Replacements in a nanobody against an archaeal Toprim domain protein

The target is a Toprim domain-containing protein from Archaea: MDPKETLETLNEIMDEMDKASRIMPIIVEGLKDRMALRSLGINGHIIVLNDGDTILGTCEKLAREWSAVIIFTDWDQKGGELAHALMDAMRSMEISYDSEYRANISALVKKDVKDVEGLPSLMRRMRMLSGGGRAVF

The starting binder is a nanobody, numbered sequentially like the target: DVQLQESGGGLVQAGGSLRLSCAASGSISSFFSVGWWRQAPGKEREFVARILDGSDINLADSVKGRFTISIDSAENTLALQMNRLKPEDTAVYYCFAEDENVYWGQGTQVTVSS

In silico complex, binder last:
């Protein structure tokens, strides 16, 4: 897929994720990940995981306010293990979750970035390589 | 802890204007994101507008061209200027701010009569 088609697909996923984030929170690993998503136009709910909480404790807190969440941890080994641990816990507690946004973006970018924090720089580079000229953000 | 306090809500006729303000206990300009959400009766809380890094503005499509968001550094307040108000804009408006944490105000009621 050429850079222009990849960028268009990424933008479509970001638009869908923004709309979904208005009604269910996106779970990220760190503050810089939340900042990255904000810079990409994700304006809904984003929750940063707290290092001081267990997976079970995190899910219990989420369940008090939310019936569904979007899991969006990094694409490195730690992020993947964390995603699976969250999914397992949420399944056992009957909390609905989406993992497809994370998987679909990973398929497009995993050779270039390993973390959510890196997405804005990658997408800016794709705009420049596609000959689009000016960055939107 | 950060405290956020909204003001400027009230009853206004359709087509009218209101200006909301949000005062913070700390410096408004120190947050990486500040903005407004609203919640109409029986509806989910809805994004309205935000400022990222003090300069990057995003507004919801439903309010573009009618609402303006700004920071008043002298007063240390976040403002939402709401023009050409519609009954659909009736909601409780919440100020929010983000740094390592997310902070919310108590909300201010805006009622737009037809």
């Amino acid at each position: 897929m050429d850079p222009k088609e990849t960028l268009e697909t990424l933008n479509e996923i970001m638009d869908e994720m923004d709309k979904a984030s208005r009604i269910m929170p996106i779970i990220v690993e760190g503050l810089k990940d939340r900042m990255a998503l904000r810079s990409l136009g994700i304006n809904g709910h984003i929750i940063v995981l707290n290092d001081g909480d267990t997976i079970l404790g995190t899910c219990e807190k989420l369940a008090r306010e939310w019936s569904a969440v979007i899991i969006f941890t990094d694409w490195d080994q730690k992020g993947g293990e964390l995603a699976h641990a969250l999914m397992d816990a949420m399944r056992s507690m009957e909390i609905s979750y989406d993992s497809e946004y994370r998987a679909n973006i990973s398929a497009l970018v995993k050779k270039d970035v390993k973390d959510v924090e890196g997405l804005p720089s990658l997408m800016r580079r794709m705009r420049m390589l596609s000959g689009g000229g000016r960055a939107v953000f | 802890d950060v405290q956020l306090q909204e003001s400027g809500g009230g009853l206004v006729q359709a087509g009218g204007s209101l200006r909301l303000s949000c005062a913070a206990s700390g410096s408004i300009s120190s947050f990486f994101s500040v903005g407004w959400w609203r919640q109409a009766p029986g509806k989910e809380r809805e994004f309205v507008a935000r400022i990222l890094d003090g300069s990057d503005i995003n507004l919801a499509d439903s309010v573009k061209g009618r609402f303006t968001i700004s920071i008043d550094s002298a007063e240390n307040t976040l403002a939402l200027q709401m023009n050409r108000l519609k009954p659909e804009d009736t909601a409780v408006y919440y100020c929010f701010a983000e740094d390592e944490n997310v902070y919310w105000g108590q909300g201010t009621q805006v009622t737009v009569s037809s």

All structures and outcomes here are computed rather than measured, so real binding may differ.

What happens with E100→Y in the binder's CDR3, where the glutamate rests against target L31? Predicted affinity falls sharply, and the starting design remains the template, the best design so far on which each round builds. The variant has no reliable docked structure, so the cause is uncertain, but a negative charge may suit the nearby target arginines.

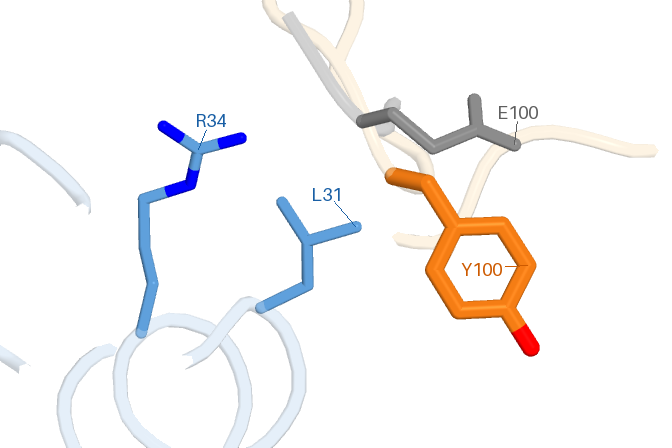
E100→Y beside target L31 and R34, with the old side chain gray, the new one orange and target residues blue. In every panel, a dashed line is a polar contact in that particular model; a bond that most other predictions lack is treated as absent in the text.

How does F32→W fare in CDR1, where the phenylalanine lies against target M35 and R38? It underperforms the template in silico and is dropped. No dependable binding arrangement emerges, though tryptophan's fused rings may be too bulky for this patch.

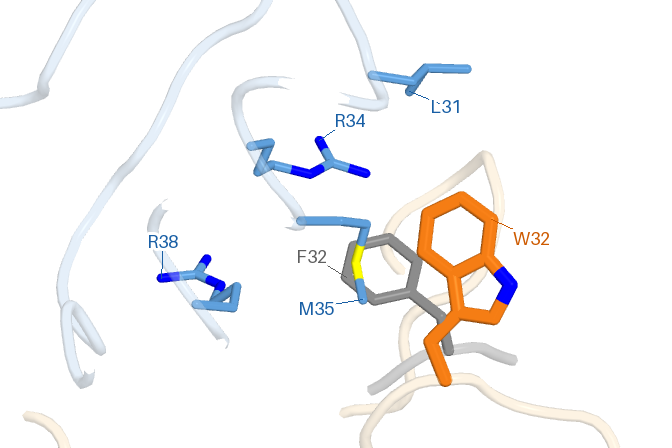
F32→W with target L31, R34, M35 and R38.

Binder D99 in CDR3 hydrogen-bonds through its backbone to target R34. What does D99→E do? Predicted affinity is essentially unchanged, and the template keeps aspartate. Glutamate makes the same bond, which probably depends little on side-chain length because it comes from the main chain.

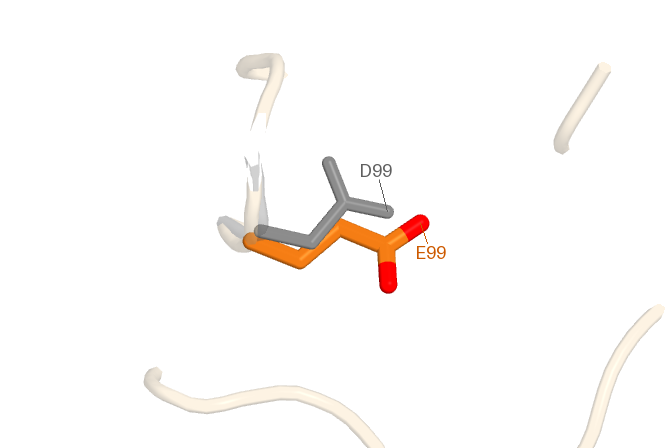
D99→E, with no target residue near enough to draw.

In CDR2, binder R50 hydrogen-bonds to target N43 and to the backbone of target R38. What follows from R50→T? Predicted affinity decreases, so arginine stays. The variant cannot be placed confidently on the target; a short, branched threonine presumably cannot reach arginine's partners.

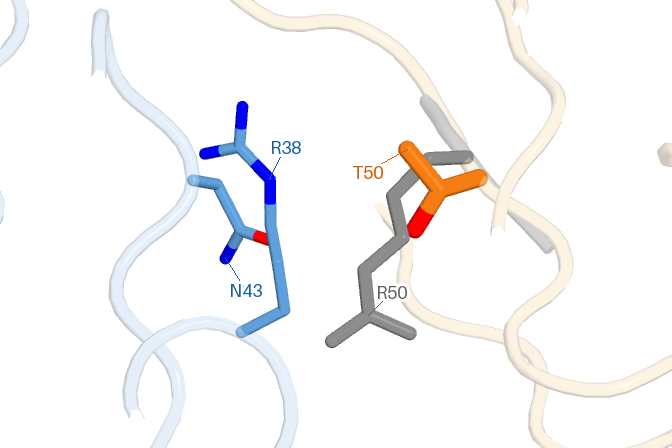
R50→T with target R38 and N43.

What about R50→W, which puts a large aromatic group where arginine bonds to target R38 and N43? The calculation strongly disfavors it, and the template stands. Its contacts are uncertain, but bulk alone seems a poor substitute for a flexible, charged side chain rich in hydrogen-bond donors.

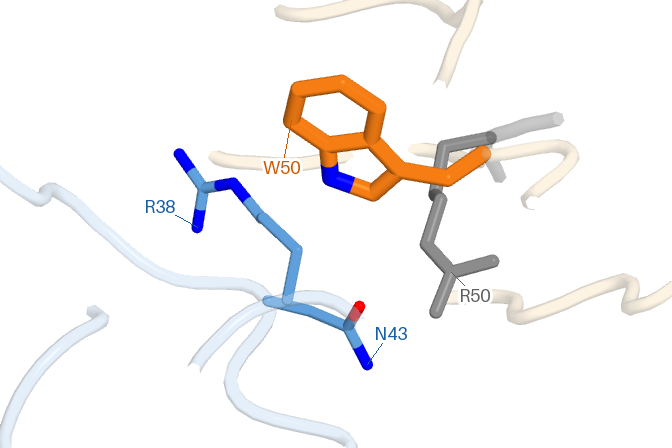
R50→W with target R38 and N43.

How does R50→N compare, offering an amide to those same target partners, R38 and N43? It underperforms in silico and is set aside. Again there is no trustworthy complex to inspect. Taken together, these replacements suggest that the site needs arginine's combination of reach, charge and hydrogen bonding.

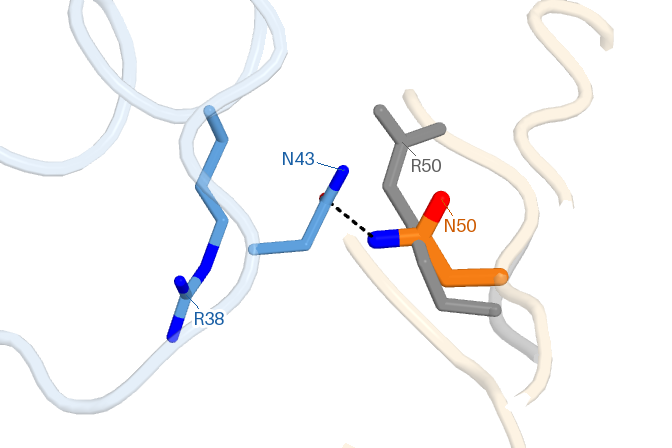
R50→N with target R38 and N43.

Binder L52, also in CDR2, sits against target R38 and S39. What is the effect of L52→G? Predicted affinity rises, and G52 enters the template. Glycine makes no lasting target contact, but binder R50 now packs against target R38 despite their like charges. Removing the leucine may give the arginines room to settle together, as their flat guanidinium groups can, or may let the loop relax.

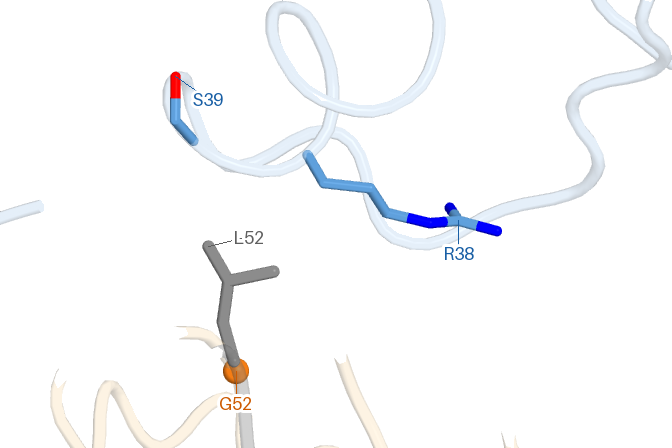
L52→G with target R38 and S39.

In CDR3, binder V102 only grazes target R34. What comes of V102→Q? The calculation favors it, and it is carried forward alongside G52. Glutamine lies against target R34 and hydrogen-bonds to the backbone of I46 in a target strand. Its longer side chain probably spans a gap that valine cannot, delivering an amide to an available main-chain group.

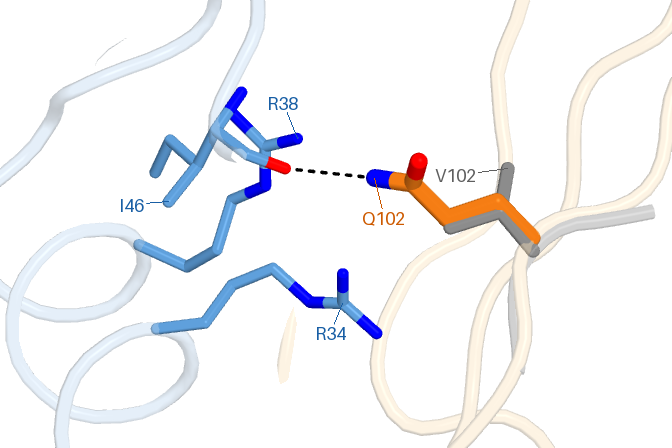
V102→Q with target R34, R38 and I46.

In this template, binder E100 touches target L31 and uses its backbone to hydrogen-bond to target R34. How does E100→P turn out? Predicted affinity decreases steeply, and glutamate is retained. Proline keeps those contacts and adds target M35, while binder D99 loses its backbone bond to R34 and binder R50's charge no longer sits close to target R38. The contacts hardly explain so large a drop. Proline may constrain CDR3, and, like tyrosine earlier, it removes a possibly useful negative charge.

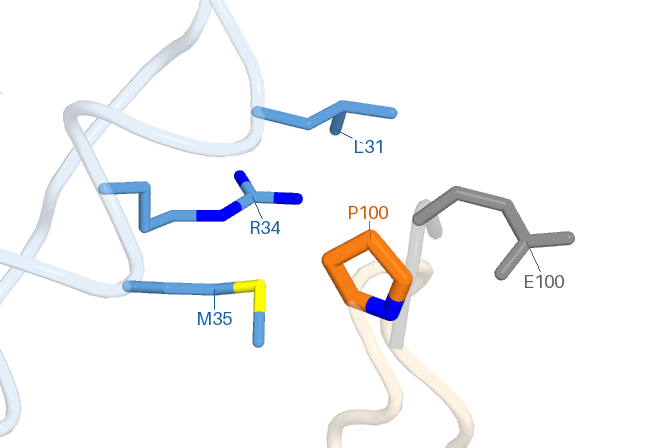
E100→P with target L31, R34 and M35.

What does F32→G do, removing the CDR1 ring that meets target M35 and R38? Predicted affinity falls, leaving the template as it is. Glycine has no persistent contact with the target, although binder E98 now leans on target R34. That gain apparently cannot make up for the nonpolar surface the ring covers.

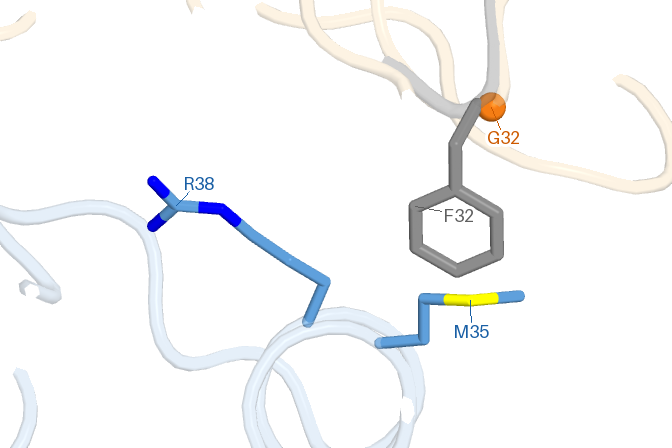
F32→G with target M35 and R38.

And what of F32→Y, which adds a hydroxyl to the ring lying on target M35 and R38? It outperforms the template in silico and joins G52 and Q102. Tyrosine preserves the packing, extends it to target L31 and hydrogen-bonds to target R34, while binder D99 gives up its backbone bond to that arginine. A single ring with a polar tip seems well matched to a hydrophobic helix patch edged by charge.

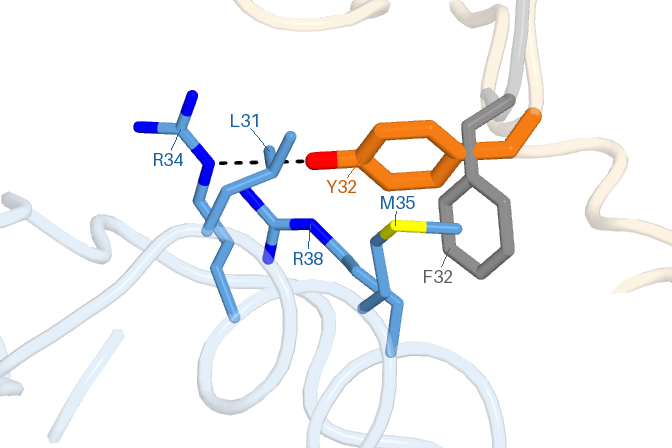
F32→Y with target L31, R34, M35 and R38.

Binder G52 has no stable target contact of its own. What happens when G52→L restores the original residue in this newer setting? The replacement is disfavored by the calculation, so glycine remains. Leucine regains target R38 and S39, and binder N58 hydrogen-bonds to target N43, but binder Y32 and R50 both lose their packing on R38. Leucine's own contacts appear to cost its neighbors more valuable ones.

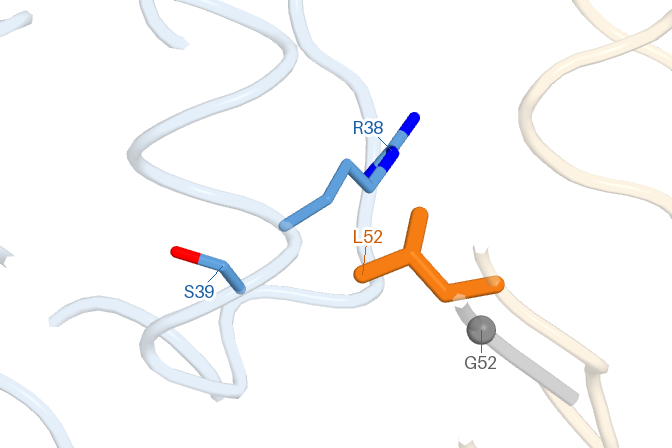
G52→L with target R38 and S39.

Binder V34 in CDR1 makes no consistent contact with the target. What results from V34→M? Predicted affinity increases, and M34 becomes part of the template. Methionine does not steadily touch the target either, so contacts do not explain the gain. It might alter packing within the nanobody and support the binding loops, but that is conjecture.

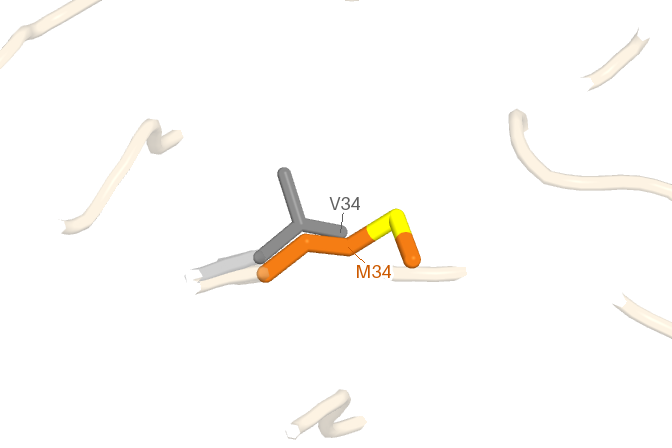
V34→M, with no target residue near enough to draw.

Binder Q102 rests on target R34 and bonds to the backbone of target I46. How does Q102→S perform? Predicted affinity decreases, and glutamine is kept. Serine hydrogen-bonds to R34, and binder E98 picks up packing against that residue, but the link to I46 is gone. As with valine, the shorter side chain probably cannot reach the strand, so polarity alone seems insufficient.

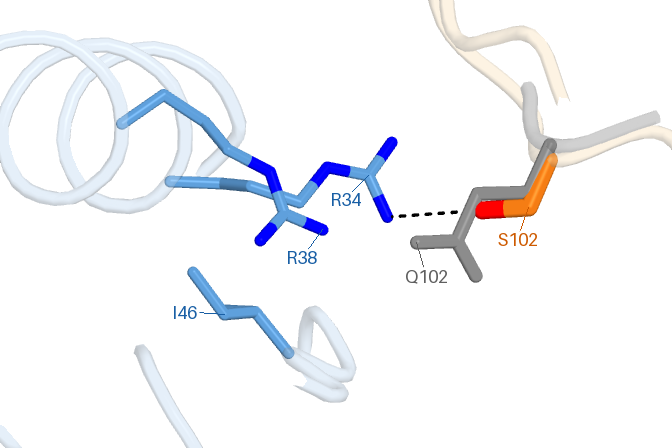
Q102→S with target R34, R38 and I46.

Binder Y32 now contacts target L31 and M35 and hydrogen-bonds to target R34. What follows from Y32→K? It underperforms in silico by a wide margin, and tyrosine stays. The calculation settles on no convincing complex. Lysine probably sacrifices the ring's packing while bringing positive charge close to target R34 and R38.

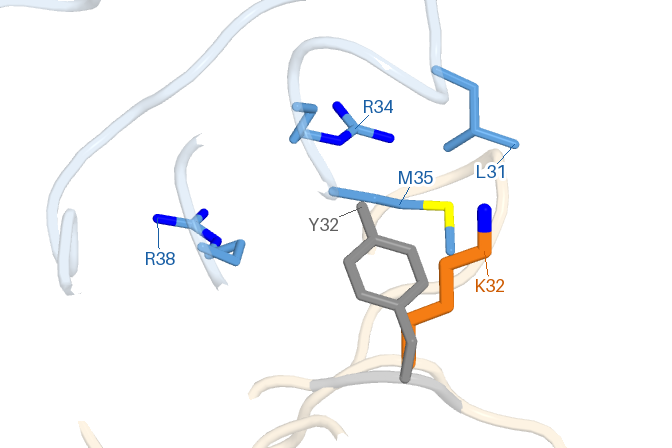
Y32→K, laid onto the earlier design's pose, with target L31, R34, M35 and R38.

The best design overall carries F32→Y, V34→M, L52→G and V102→Q, and it far outperforms the starting nanobody in silico, with a confidently predicted interface. Its sequence is: DVQLQESGGGLVQAGGSLRLSCAASGSISSFYSMGWWRQAPGKEREFVARIGDGSDINLADSVKGRFTISIDSAENTLALQMNRLKPEDTAVYYCFAEDENQYWGQGTQVTVSS

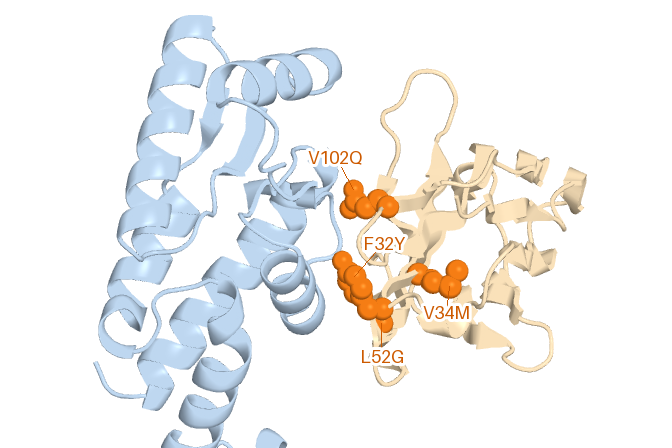
The whole final complex, with the target pale blue, the binder pale orange and side chains that differ from the start as orange spheres.

The predictions favor a binder that covers the target helix bearing L31, R34, M35 and R38 and continues onto the stretch from N43 to I46. At binder position 32 they prefer tyrosine, whose ring meets the hydrophobic residues while its hydroxyl can bond to R34. Position 50 does best with arginine, reaching target R38 and N43, and position 102 with glutamine, long enough to bond to the target's I46 backbone. Glycine is preferred to leucine at binder position 52, and methionine to valine at 34, both apparently through indirect effects.

Acidic CDR3 residues seem to suit this arginine-bearing helix. Binder E98 forms modelled salt bridges with target R34 and R38, glutamate is the preferred residue among those tried at 100, and either acid serves at 99. Binder W37 rests on target G44 and H45, binder F47 on target R22 and N43, and binder N58 on target N43, though these positions, like E98, are untested.

The calculations argue against tryptophan, glycine or especially lysine at binder position 32; threonine, asparagine or especially tryptophan at 50; tyrosine or proline at 100; and short side chains at 102. They also favor judging each replacement together with its neighbors, since a side chain that adds contacts of its own can still lower predicted affinity.